Mutating a nanobody against a bacterial fimbrial subunit

The starting design is a 123-residue nanobody that sits against a fimbrial subunit from Enterobacteriaceae, laying its CDR2 and CDR3 loops across a patch of strands and the loops beside them. The structures and outcomes described here all come from prediction, with no binding measured.

Target sequence: MNRMMLTISTILCIFFTSITRADNLSFHGTLVTPPSCTISNGTTIEVSFGKINPDKIDGVNYLTDVPWDLTCDSSTSSEPFEFKLTYLGIRSSYSTDTIATNINNLGIKLQQNGQIFRPGTFITITQNALPVLKAVPVKRPGKILTEGSFNAWATLQVDYQ

Starting design: DVQLVESGGGLVQPGGSLRLSCAASGRTSSIKVYGWFRQAPGKEREFIGAILVSNGITYYALSEYGRFTISRDNSKNTLYLQMNSLRPEDTAVYYCAAGSNYYMGYEEDFDYWGQGTLVTVSS

Folding the sequences together gives this model.
Amino acid sequence: MNRMMLTISTILCIFFTSITRADNLSFHGTLVTPPSCTISNGTTIEVSFGKINPDKIDGVNYLTDVPWDLTCDSSTSSEPFEFKLTYLGIRSSYSTDTIATNINNLGIKLQQNGQIFRPGTFITITQNALPVLKAVPVKRPGKILTEGSFNAWATLQVDYQ
Amino acid sequence: DVQLVESGGGLVQPGGSLRLSCAASGRTSSIKVYGWFRQAPGKEREFIGAILVSNGITYYALSEYGRFTISRDNSKNTLYLQMNSLRPEDTAVYYCAAGSNYYMGYEEDFDYWGQGTLVTVSS
């Protein structure tokens, strides 16, 4: 009698042990209001290379500062916000590294802190540590440049991450 | 999963104007850039310009562009190409295109294409 009662109780305990299959989910996060930011007060950043010698264009000569700035309003957080800085423009036909100019085989390379900043890409920045931007004309290897005035158009776009 | 349908092509006299439309439908939420291209008879497809979805900034190929204007109506999800002072050399099939990245300027930068609309500029 005790052995049959013990075996029935053991079988019932086995069925109850299958209840341990419950999986809990915990969702956490913090809602913050990021600051509103504007690049160079919404004005065009003018970069002039002046008069340059086509024979000296090598991706190093004529490196020129891009005098950009970021102005943000107050934020409710004491922690610095991270932003995406996106660089946009029509790329060169022969390279993803440069934007096209109106002169065939002449492109403009942007650098952030001395490193390439490709058109169509973004970098992560903070409002307390803006990258130094510089631009340099670049010739397509093995090609001859046409004389004349050149221009290119690009956009810097900032978004909260 | 994006469908693009051009309309508004036709016959126009030199010096005339024409407005092309491109209706975008389907899963457009991933689209970053819309563009216009054209292909004249016997020539390669040529980039005209592009517009960003995020802020409406336009980019034009640096060839002779001052006659064309790209715009977009976000509420109708429709891209436009306004063409003014048309010339016989503007005769081409005009295509709209859409891309999921921020690259622009060439066919390979765009993922989705319309079937095109013919513009003929002739006296």

Residues are numbered sequentially along each chain, not by an antibody scheme. In CDR2, L52 rests on target L88, while S54 and N55 hydrogen bond to target Q157. Binder Y59 covers target L88, G89, I90 and W153 and hydrogen bonds to T155. From the framework, F47 meets target I90, and L62 meets target T101 and N102.

In CDR3, Y102, Y103 and M104 together cover target T86, L88, G89, I90 and G120. Binder Y106 lies along the target loop from R91 to S93, and binder E108 and D109 form salt bridges with R91. Each design below makes one mutation in the parent sequence, meaning the best binder so far, and is compared with it.

The first design carries M104T and ranks lower than the parent sequence. Methionine lies against target G89 and I90, where the lack of a glycine side chain lets it approach the backbone. With threonine, the binder has no reliably predicted placement. A short, branched side chain probably cannot reach the same surface.

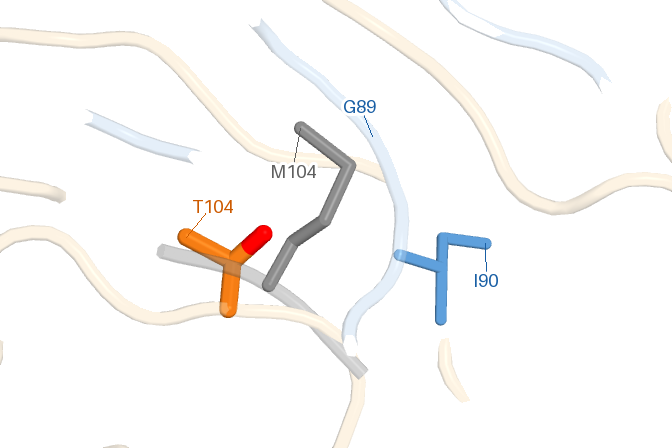
M104T is shown beside target G89 and I90, with the old side chain in gray, the new one in orange and target residues in blue. The close-ups each come from a single predicted structure, whose polar contacts are dashed; the text counts only contacts that most of the models share.

With M104E, the modelled interaction also gets weaker. Glutamate is closer to methionine in length, but it brings a charge to the contact with target G89 and I90. The pose is again uncertain, so the cost of stripping water from a carboxylate is only a plausible explanation.

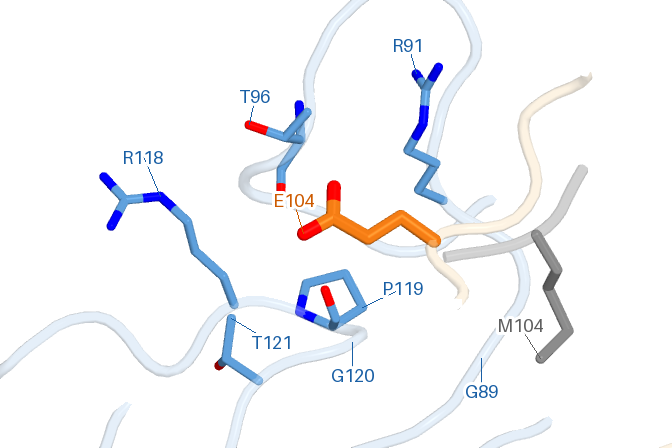
M104E is overlaid on the parent pose, with target G89, R91, T96 and R118 to T121 drawn.

In CDR2, N55S leaves the ranking about where it was. Asparagine hydrogen bonds to target Q157, whereas the shorter serine only grazes it. That bond seems to add little, perhaps because water can satisfy the same groups. The parent sequence keeps N55.

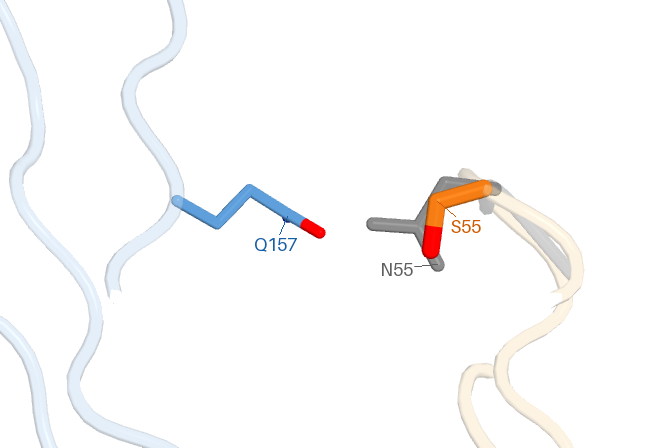
N55S is shown next to target Q157.

N55D, at the same position, is predicted to weaken binding. Aspartate has the shape of asparagine but cannot donate a hydrogen bond to target Q157, and this design has no dependable pose. Since serine gives up the bond harmlessly, the added negative charge is the likelier problem.

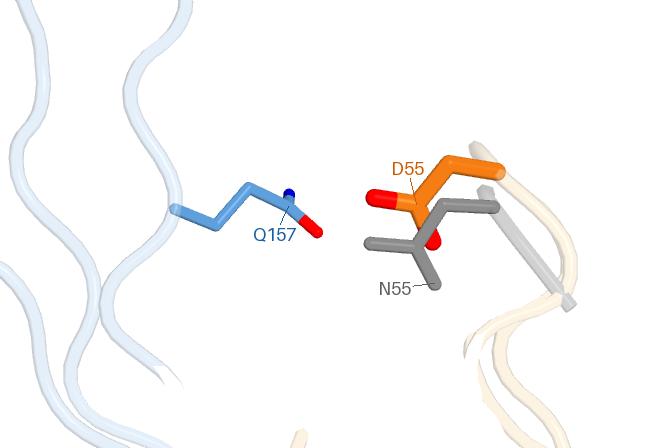
N55D is shown next to target Q157.

The design with L52V ranks higher. Both side chains make a hydrophobic contact with target L88, so the contacts alone do not explain the gain. The more compact valine may simply fit better. L52V is carried forward into the parent sequence.

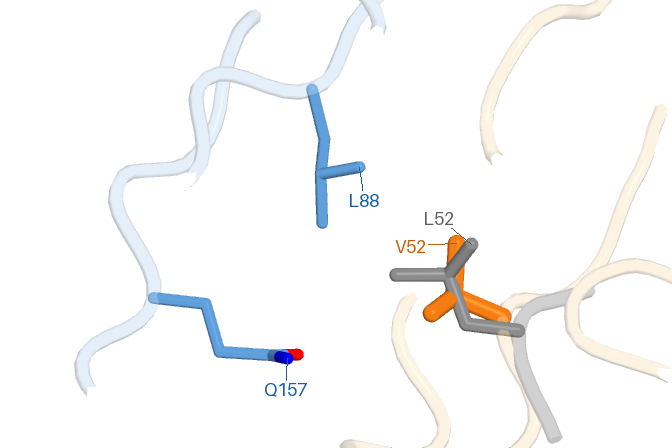
L52V appears with target L88 and Q157.

Next comes T58P, and the modelled interaction gets stronger. Threonine only brushes target W153, proline makes no consistent target contact, and neighbouring binder I57 loses its packing against target T155. Nothing in those contacts accounts for an improvement. Proline restricts the backbone and may hold CDR2 in a useful shape. The parent sequence now includes L52V and T58P.

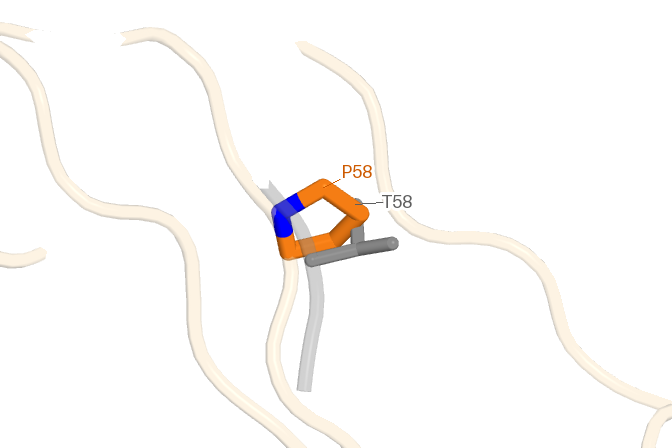
T58P is shown with no target residue near enough to draw.

In CDR3, Y106R is predicted to strengthen binding. Tyrosine lies against target R91, S92 and S93 and hydrogen bonds to the backbone of R91 and S93. Arginine keeps only the packing against S93 and brings its positive charge close to R91, which would ordinarily be unfavorable. Elsewhere, binder E108 loses its salt bridge to R91, while binder Y103 gains contact with that residue. This rearrangement may outweigh the repulsion, though the contacts give no clear reason. Y106R joins the parent sequence.

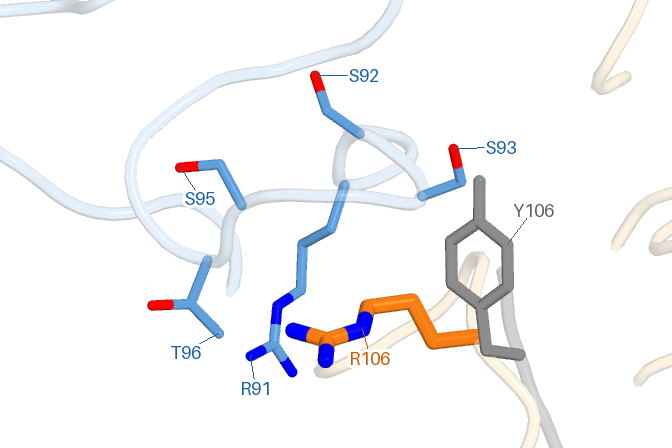
Y106R is shown among target R91, S92, S93, S95 and T96.

M104W ranks far lower than this updated parent sequence. Methionine sits against target G89 and I90, and its backbone hydrogen bonds to the backbone of target R91. With tryptophan, no trustworthy pose emerges, and the rigid ring system is probably too bulky for so close an approach. Together with the threonine and glutamate results, this suggests a need for a long, flexible, nonpolar side chain.

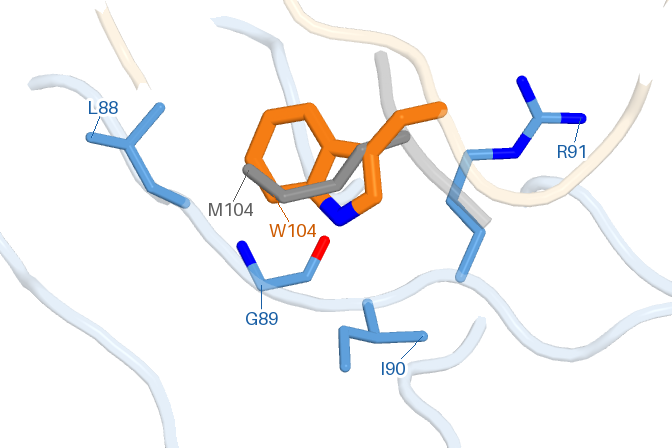
M104W is shown with target L88, G89, I90 and R91.

Y102F makes the modelled interaction much weaker. Tyrosine rests against target T86, L88 and G120, and although phenylalanine keeps the ring, the binder's placement becomes uncertain. The hydroxyl appears to matter, but it has no identified hydrogen bond to the target, so the contacts leave this large effect unexplained.

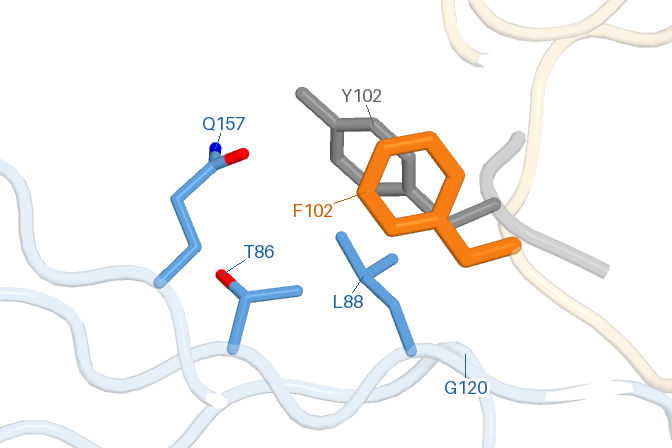
Y102F is overlaid on the parent pose beside target T86, L88, G120 and Q157.

One position along, Y103V is predicted to weaken binding greatly. Tyrosine spans target R91 and G120, whereas valine touches only R91. The broad ring probably serves to bridge these separate stretches of the target chain, a distance that valine cannot cover.

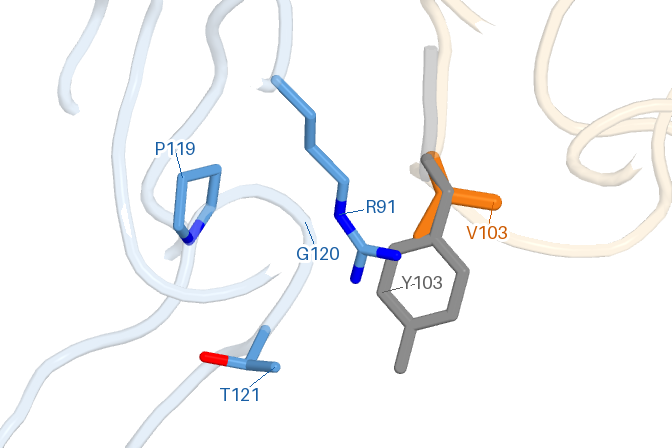
Y103V appears with target R91, P119, G120 and T121.

The D109W design ranks far below the parent sequence. Aspartate sits against target R91 and forms a salt bridge with it, while the tryptophan variant cannot be placed with confidence. The mutation removes a complementary charge and adds considerable bulk, and this design alone cannot separate the two effects.

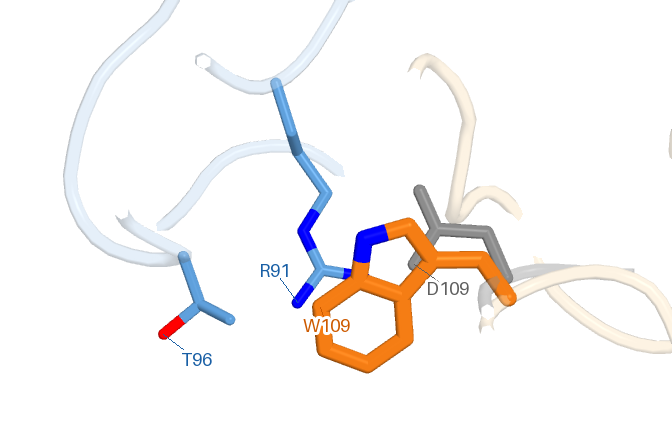
D109W is overlaid on the parent pose near target R91 and T96.

With R106F, the modelled interaction gets weaker. Phenylalanine removes the positive charge near target R91 and lies along R91, S92 and S93, much as the original tyrosine does. Binder E108 regains its salt bridge to R91, and binder Y103 loses its contact there. Both aromatic residues thus give a similar arrangement and rank below arginine, hinting that the Y103 contact is worth more than the E108 salt bridge. R106 stays.

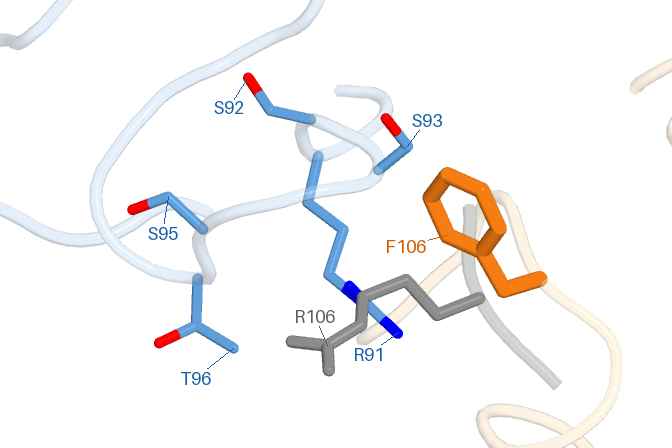
R106F is shown among target R91, S92, S93, S95 and T96.

Y102W is predicted to weaken binding by a large margin. In place of tyrosine's fit against target T86, L88 and G120, there is no reliable pose to inspect. As both a smaller and a larger aromatic residue fare badly, the position seems to depend on tyrosine's particular shape and hydroxyl.

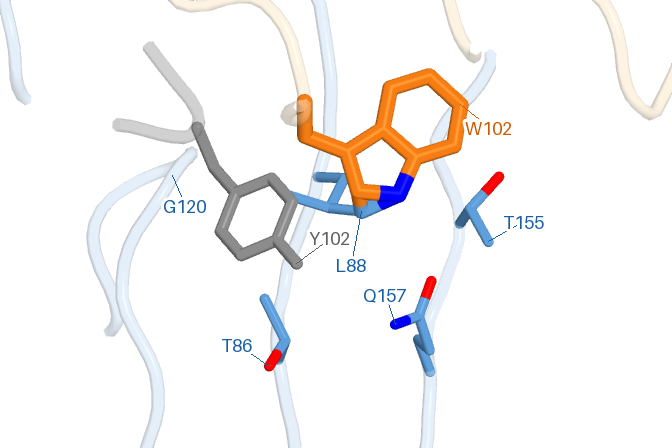
Y102W is shown with target T86, L88, G120, T155 and Q157.

Back in CDR2, Y59L leaves predicted binding essentially unchanged. Tyrosine covers target L88, G89, I90 and T155 and hydrogen bonds to T155. Leucine keeps L88 and I90 and trades the rest for target W153 and A154. Hydrophobic coverage may be what counts here, with the new packing offsetting the lost bond. The parent sequence retains Y59.

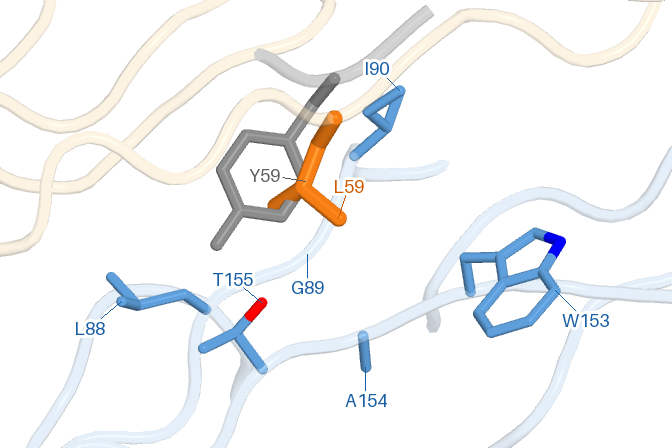
Y59L appears with target L88, G89, I90, W153, A154 and T155.

The design carrying Y103E ranks lower. Glutamate keeps tyrosine's contact with target R91 and adds a salt bridge to it but, like valine, loses target G120. The charge pairing may explain why the drop is smaller than with valine, yet it apparently cannot replace the ring's reach.

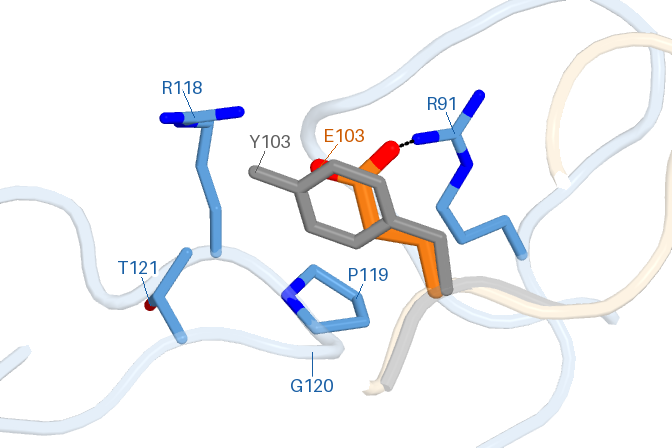
Y103E is shown with target R91, R118, P119, G120 and T121.

D109A makes the modelled interaction far weaker. Alanine cannot form aspartate's salt bridge with target R91, and the predicted pose becomes unreliable. Because a small neutral residue suffers a large drop just as tryptophan does, the missing carboxylate is a better common explanation than crowding.

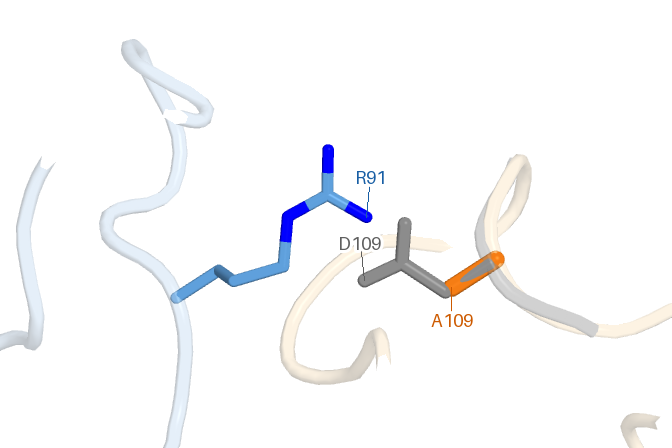
D109A is overlaid on the parent pose beside target R91.

The best design overall carries L52V, T58P and Y106R. It ranks far higher than the starting design, and its interface is predicted with confidence.

Final design: DVQLVESGGGLVQPGGSLRLSCAASGRTSSIKVYGWFRQAPGKEREFIGAIVVSNGIPYYALSEYGRFTISRDNSKNTLYLQMNSLRPEDTAVYYCAAGSNYYMGREEDFDYWGQGTLVTVSS

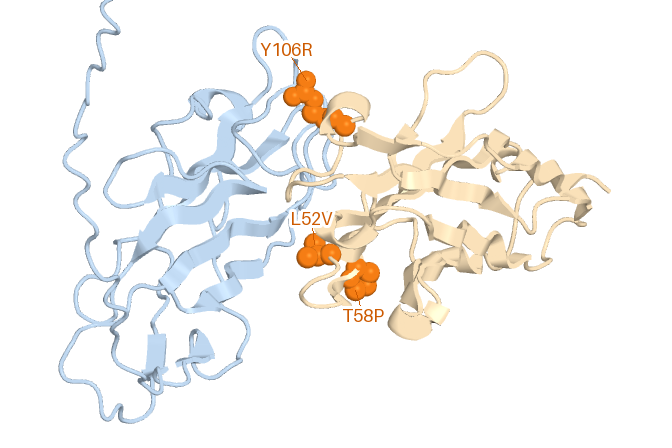
The whole final complex is shown with the target in pale blue, the binder in pale orange and the side chains that differ from the start as orange spheres.

Against this target, the predictions favor a binder whose CDR3 fits closely around target L88 to R91 and G120. That means tyrosine at binder position 102, tyrosine at 103 to span target R91 and G120, methionine at 104 against target G89 and I90, and aspartate at 109 to pair with R91. At binder position 106, arginine is preferred to tyrosine or phenylalanine despite the nearby positive charge.

In CDR2, the predictions favor a compact valine at 52 against target L88, proline at 58, and either tyrosine or leucine at 59 over target L88 and I90. Binder position 55 accepts neutral asparagine or serine. The changes to avoid are a negative charge at 55, other aromatics at 102, side chains at 103 that fall short of target G120, short, charged or bulky residues at 104, and loss of the acid at 109.